# A nanobody against a RidA family protein

The target, a RidA family protein from Xanthomonadaceae: MRDRLRLLVLSIALCCAGAASAQSASAPTREHFAPKDWEGSYHDLHYSPVVKIGDRVIVSGIPALEGADDEAKARWLFQQLQSHLRAAGASLDDVVELQSFHVARDHEEFRRRLAPVLKVHREFFKDHYPAWTAVATPGLYSKDASFELRAEAVIGSGRAARAEIAVPKGP

The starting nanobody: QVQLVESGGALVQPGGSLRLSCAASGFSISSYFSRWYRQAPGKEREWVAGMSSSGDFTSYEDSVKGRFTISRDDARNTVYLQMNSLKPEDTAVYYCNVGLFESYWGQGTQVTVSS

Modelled complex:
Amino acid sequence: MRDRLRLLVLSIALCCAGAASAQSASAPTREHFAPKDWEGSYHDLHYSPVVKIGDRVIVSGIPALEGADDEAKARWLFQQLQSHLRAAGASLDDVVELQSFHVARDHEEFRRRLAPVLKVHREFFKDHYPAWTAVATPGLYSKDASFELRAEAVIGSGRAARAEIAVPKGP
Amino acid sequence: QVQLVESGGALVQPGGSLRLSCAASGFSISSYFSRWYRQAPGKEREWVAGMSSSGDFTSYEDSVKGRFTISRDDARNTVYLQMNSLKPEDTAVYYCNVGLFESYWGQGTQVTVSS
Repeated sequence: MRDRLRLLVLSIALCCAGAASAQSASAPTREHFAPKDWEGSYHDLHYSPVVKIGDRVIVSGIPALEGADDEAKARWLFQQLQSHLRAAGASLDDVVELQSFHVARDHEEFRRRLAPVLKVHREFFKDHYPAWTAVATPGLYSKDASFELRAEAVIGSGRAARAEIAVPKGP
Repeated sequence: QVQLVESGGALVQPGGSLRLSCAASGFSISSYFSRWYRQAPGKEREWVAGMSSSGDFTSYEDSVKGRFTISRDDARNTVYLQMNSLKPEDTAVYYCNVGLFESYWGQGTQVTVSS
């Protein structure tokens, strides 16, 4: 009992000096999400579809599984990306980076298969565009996916997004 | 011991109907996406229909839309493909596929639509 009183007196003096910083001194909160239909990823496959750390959102690779052709699969994938982001309180406007991995045997096939993905990307990203790396691969973990895409977002970053990029000069 | 077993393939006349079944064991189909594929002789396997793990989203290849219906019975752990107004072009081996990243395949069931 008497040791708690000594600790309380020292804590009050130090707490007044550091009270504002103590509320956020711990590591940022990490939250794990699975949107509707993706719960099996967490419980059975042991990966998180979405991880949020503070305002940073990490979306695991989404395989383009559903659709009759590459365009339909791409559209389905970007719709899934919207669901994944929404589960963590983000939107497409908050996306800062994309990485995509496309099944192709060679460069000609890669360019041909990438074209419908680029078309669909323009339907979903209209005003400002995230960083993006797109590469070919001989295969994905999912045999039937045409490509796989992961994303990172920062919640709220899309509200004030600006693209001050010079228009290329003519001759 | 994960297993998918397709059944219900048959020889049928044009305009006929079939219901394919895909019975799963060793896991719950309601946790995963379910799909039907088909492969005609000398052709690559092609996607026919898909259903989300909740069952709320279904999708179909254009040539089967309105004729084929994917469904499932969670209590029986079974996926179905109802095929109506069958055409000679629907002749193929039909495969069930269930999963997300890692997926499982059945051995297939033959559907033959005589012209």

Residues are numbered sequentially along each chain, not by an antibody scheme. All structures, and all gains and losses in binding, are computational estimates rather than measurements.

The site combines acidic target residues (D37, E39, D44, E66, D144) with nonpolar and aromatic ones (W38, L45, Y47, P63, W76, Y141). In the starting nanobody, CDR1 places F33 against the target's D37, W38 and W76, while R35 forms a salt bridge with E66. CDR2 serines hydrogen-bond to D37, and CDR3 sets L100 and F101 on the nonpolar surface. Each mutant is built on and compared with the template, the best design up to that point.

## R35Q/S59T

This mutant is predicted to bind worse than the template. Glutamine lacks the charge with which binder R35 pairs with target E66, whereas S59 in CDR2 only grazes that residue. The lost charge is a plausible cause, but no reliable complex emerges and the mutations are not separated.

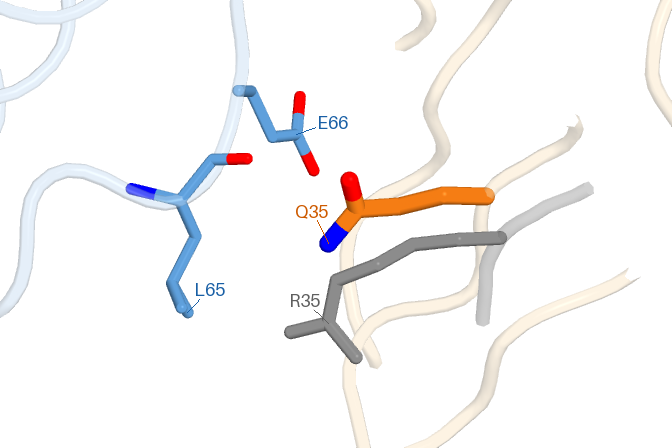
R35Q near target L65 and E66, with the old side chain gray, the new one orange and target residues blue. Only one of the repeated predictions is pictured each time, with dashes for its possible hydrogen bonds; the text goes by what most predictions agree on, which may be fewer bonds.

## S53H/L100S

These mutations compromise predicted affinity. Binder S53 hydrogen-bonds to target D37, and L100 rests on W38, S41 and L45. Histidine crowding or the loss of nonpolar bulk could be responsible, although the mutant's placement is too uncertain to tell.

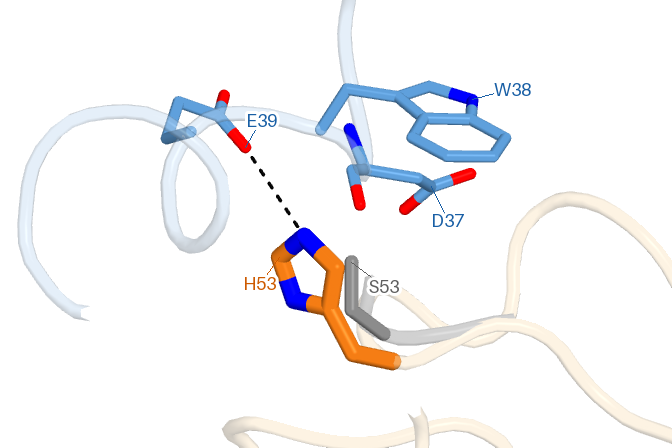
S53H near target D37, W38 and E39.

## F101V

According to the prediction, this mutant binds far better. Valine keeps the phenylalanine's contacts with target Y47, P63 and Y141, gives up E148, and gains a backbone hydrogen bond to S142. The smaller side chain may let CDR3 settle close enough for its main chain to engage. F101V becomes the template.

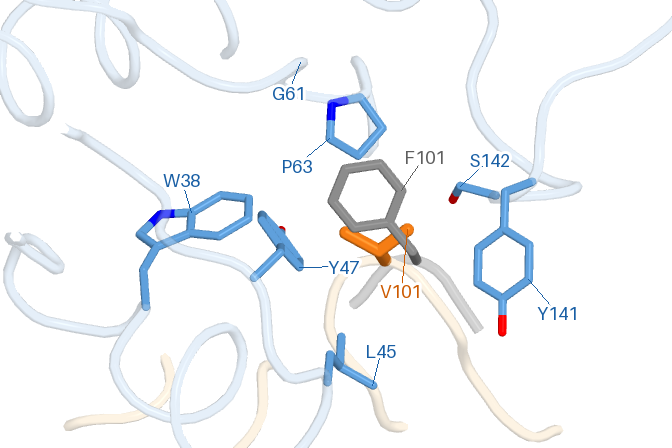
F101V among target Y47, P63, Y141 and S142.

## F33Y/S52N

The double mutant is expected to bind better. Binder Y33 still lies against target D37, E66 and W76, leaves W38, and adds a hydrogen bond to W76, which phenylalanine's ring cannot make. N52 only skims D37, and binder Y32 and S53 each lose a hydrogen bond. The new bond may outweigh these losses, though neither mutation is tested alone. Both are carried forward.

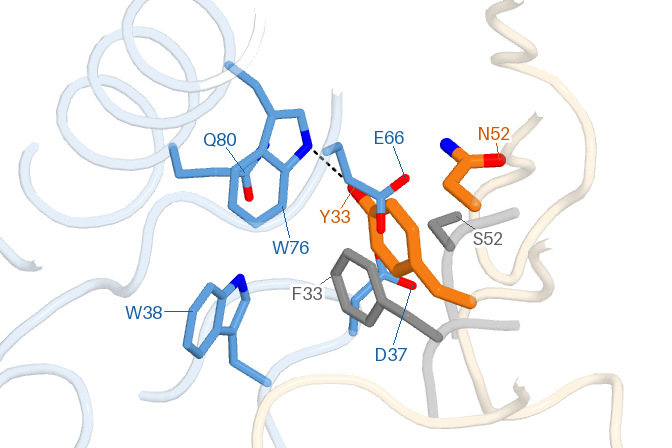
F33Y/S52N near target D37, E66 and W76.

## R35K/S54E

This pair lowers computed affinity. Lysine preserves the salt bridge to target E66, and E54 reaches target K36, where the serine had no consistent partner. However, binder V101 loses its backbone bond to S142, a possible cost far from either mutation.

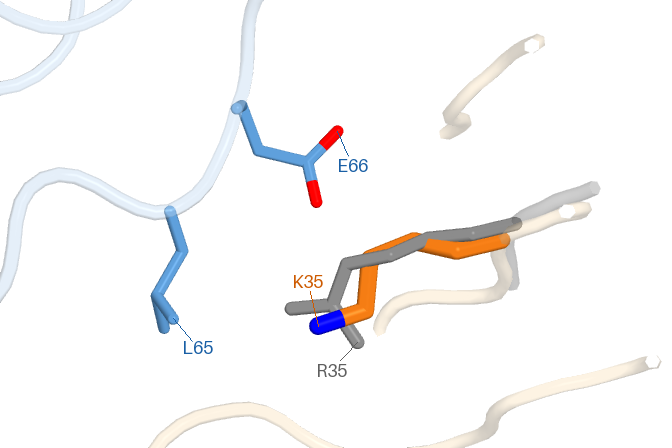
R35K beside target L65 and E66.

## F57Y/E102M

The prediction puts this mutant below the template. Binder residue 57 makes no lasting contact in either form. M102 lies against target D44 and L45 but lacks the glutamate's hydrogen bond to Y141, and the V101 bond to S142 also disappears. Nonpolar contact seems a poor exchange for these links.

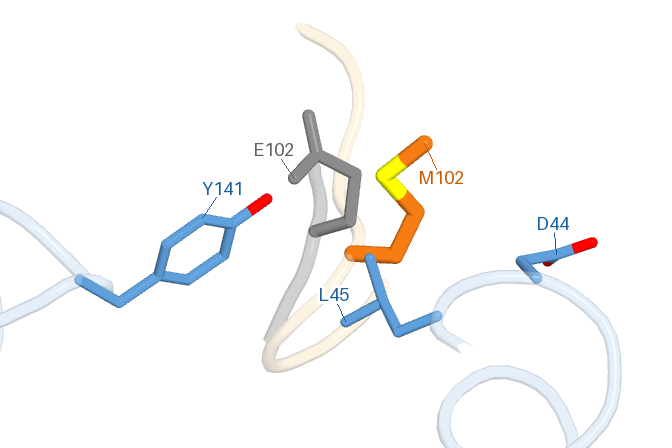
E102M near target D44, L45 and Y141.

## Y33F/R35F

This mutant is predicted to bind far worse, with no dependable model of the complex. The binder loses both the hydroxyl available to target W76 and the charge facing E66. That probably leaves the carboxylate beside a ring unable to compensate it.

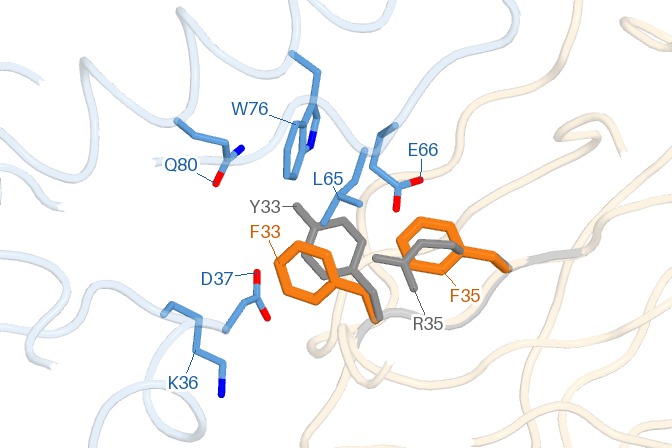
Y33F/R35F laid onto the template's pose, near target D37, E66 and W76.

## R35K

Alone, this mutation also reduces predicted affinity. The salt bridge to target E66 survives, yet binder Y33 slips off W76 and V101 loses its bond to S142. Positive charge is apparently insufficient: arginine's longer reach and flat guanidinium group may help position the rest of the interface.

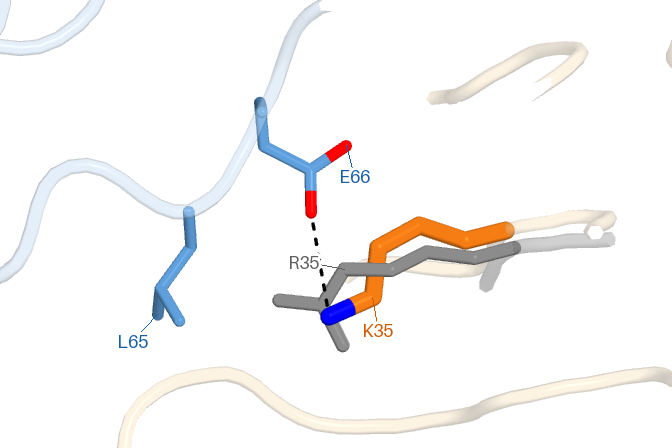
R35K next to target L65 and E66.

## S53G/V101L

By the calculation, this mutant binds less well than the template. G53 keeps a backbone hydrogen bond to target D37 but has no hydroxyl to make the serine's other bond. L101 retains the link to S142 while trading Y141 for Y47. Either the missing hydroxyl or the larger side chain could account for the decline.

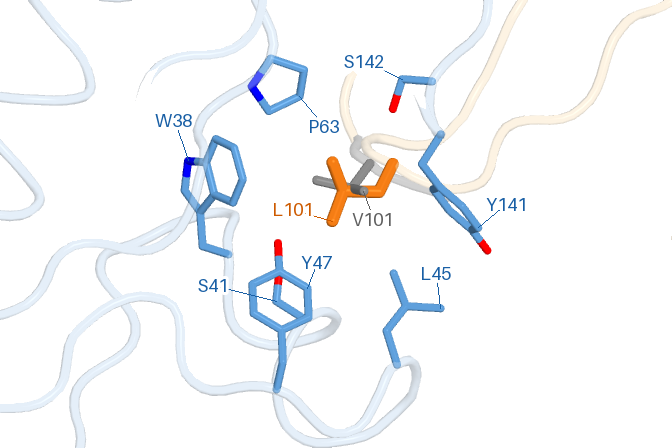
V101L among target L45, Y47, P63, Y141 and S142.

## Y33F/R35H

The mutant is expected to bind worse. The binder shifts, and F33 touches target W76 without a hydrogen bond. H35 contacts L65 and hydrogen-bonds to E66, but this shorter, mostly neutral residue forms no salt bridge. New CDR2 bonds to D37 apparently fail to compensate.

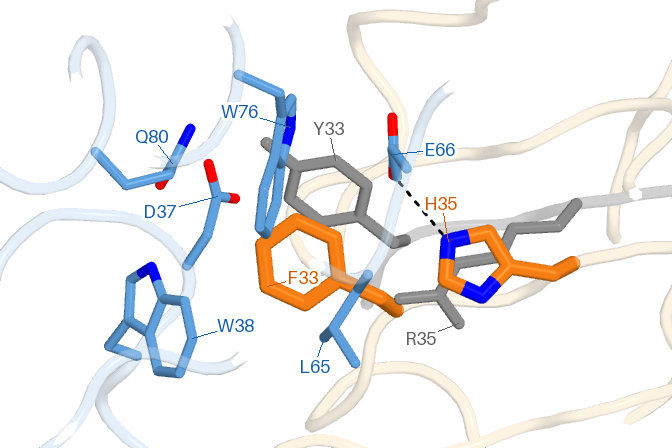
Y33F/R35H near target D37, L65, E66 and W76.

## Y32R/G50D

These mutations sharply reduce computed affinity, and the binder finds no convincing placement. In the template, Y32 only brushes target D44, and G50 only brushes E66. Aspartate would put bulk and like charge beside E66, a possible explanation, although R32 may contribute.

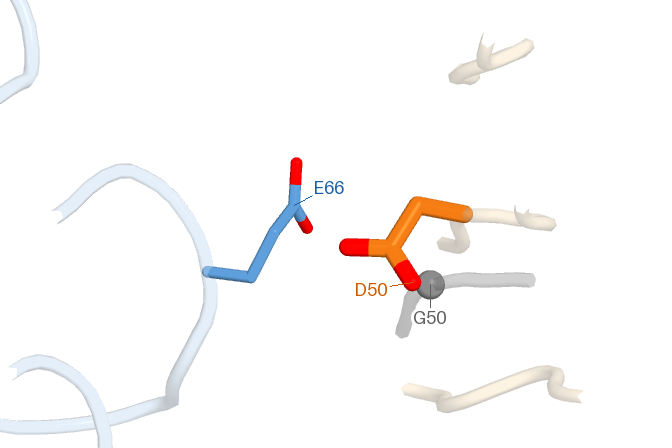
G50D near target E66.

## N52Y

According to the prediction, this mutant binds far worse. Binder N52 makes only marginal contact with target D37, so there is little to lose directly. No trustworthy complex is obtained, but the result suggests that this CDR2 position has no room for a large ring.

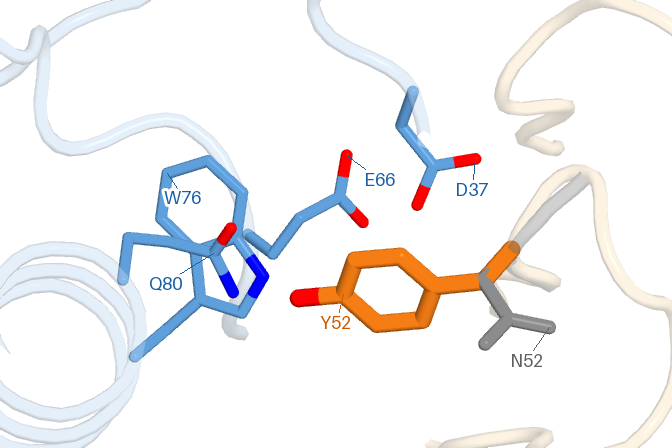
N52Y laid onto the template's pose, near target D37, E66, W76 and Q80.

## R35Y

This mutant is predicted to bind far worse and yields no reliable binding geometry. Tyrosine can donate a hydrogen bond, but it is rigid and uncharged. As a single mutation, it strengthens the inference that the binder depends on arginine opposite target E66.

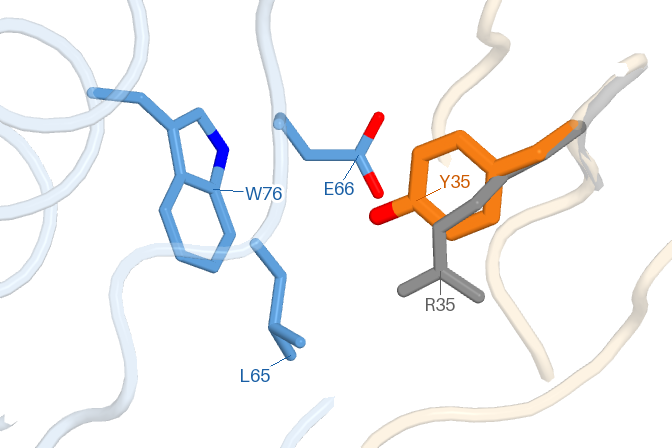
R35Y laid onto the template's pose, near target L65, E66 and W76.

## Y32F/R35E

The pair severely compromises predicted affinity, leaving the complex uncertain. F32 removes a binder hydroxyl from a residue that scarcely meets target D44. E35 would turn attraction to E66 into repulsion, which is the likelier cause.

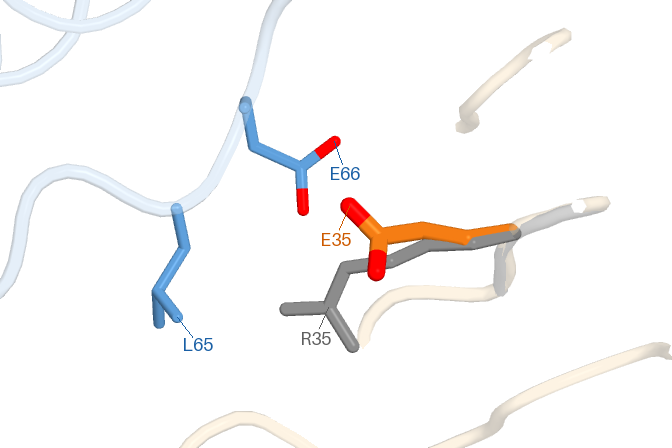
R35E facing target L65 and E66.

## Y33R/S53Q

The calculation has this mutant binding far worse, with no credible placement. The mutations remove the binder's ring from target W76 and its serine hydroxyl from D37. Arginine might seem suited to the nearby acids, but it may replace aromatic packing poorly.

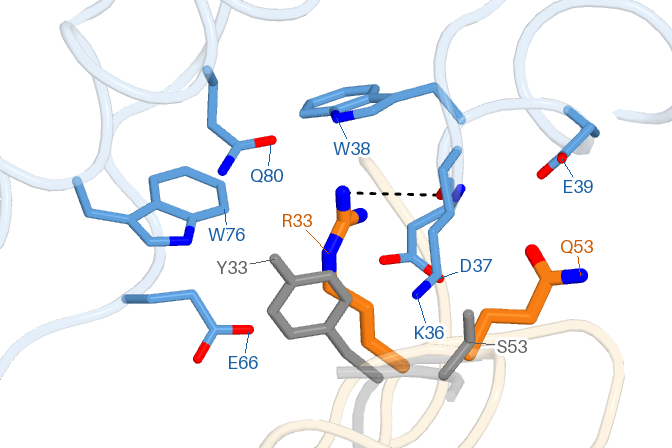
Y33R/S53Q near target D37, E39, E66 and W76.

## Y33W/S53L

This mutant is expected to bind far worse. Binder W33 still covers target D37, E66 and W76 but loses the hydrogen bond to W76. L53 touches D37 with neither of the serine's hydrogen bonds. A nonpolar side chain against this acidic loop is plausibly costly.

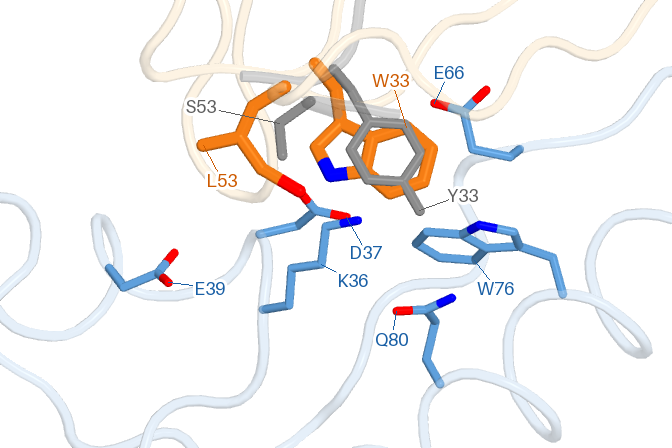
Y33W/S53L near target D37, E39, E66 and W76.

## Y33W/S53Q

These mutations boost predicted affinity. Binder W33 packs against target D37, E66 and W76, exchanging the tyrosine's hydrogen bond to W76 for one to the D37 backbone. Q53 gives up the serine's bonds to D37 but reaches E39 with a new one. Binder N52 now hydrogen-bonds to D37, and Y32 to D44.

This mutant differs from Y33W/S53L only at position 53, so glutamine is favored over leucine here, presumably because its amide suits the acidic loop. Likewise, comparison with Y33R/S53Q favors tryptophan over arginine at 33. Both mutations are retained.

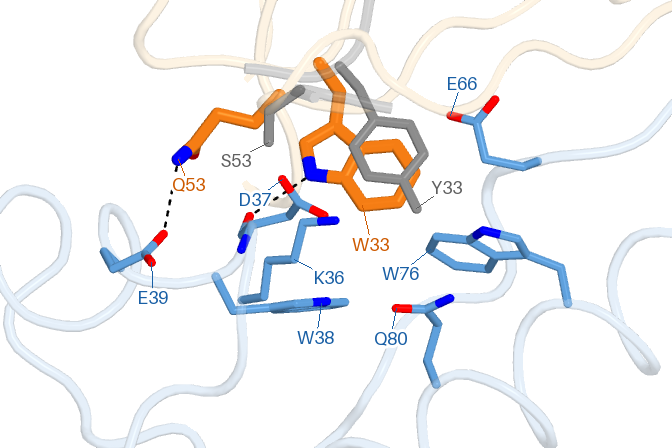
Y33W/S53Q near target D37, E39, E66 and W76.

## What the target wants

The best design overall is F33W/S52N/S53Q/F101V relative to the start. It has a confidently modelled interface and is predicted to bind far better than the starting nanobody.

Its sequence: QVQLVESGGALVQPGGSLRLSCAASGFSISSYWSRWYRQAPGKEREWVAGMNQSGDFTSYEDSVKGRFTISRDDARNTVYLQMNSLKPEDTAVYYCNVGLVESYWGQGTQVTVSS

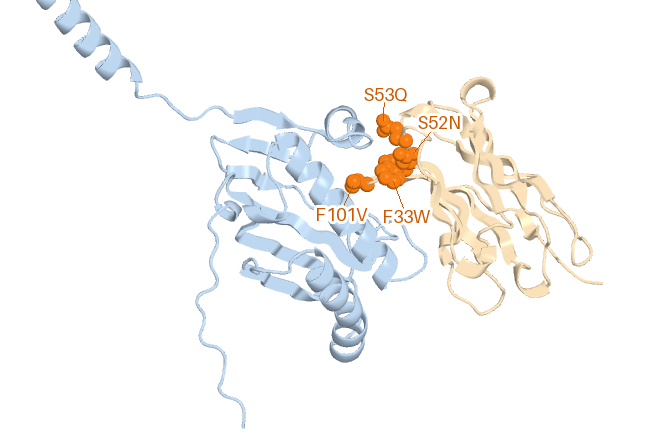
The whole final complex, with the target pale blue, the binder pale orange and side chains that differ from the start as orange spheres.

In CDR1, the predictions favor arginine at binder position 35, opposite target E66. Every mutant that replaces it fares worse, even with lysine. Position 33 suits an aromatic hydrogen-bond donor spanning D37, E66 and W76: tyrosine, or tryptophan when accompanied by Q53.

In CDR2, they favor polar side chains facing target D37 and E39, compact at 52 and able to hydrogen-bond at 53. In CDR3, they favor a small nonpolar residue at 101, against P63 and Y141 with its backbone bonded to S142. The final design also keeps L100 on W38, E102 bonded to Y141, and salt bridges from binder R45 and D56 to target D144 and K36.

The predictions disfavor a bulky ring at 35 or 52, and leucine at 53 alongside W33. Less certainly, because the evidence comes from paired mutations, they also disfavor acidic residues facing E66.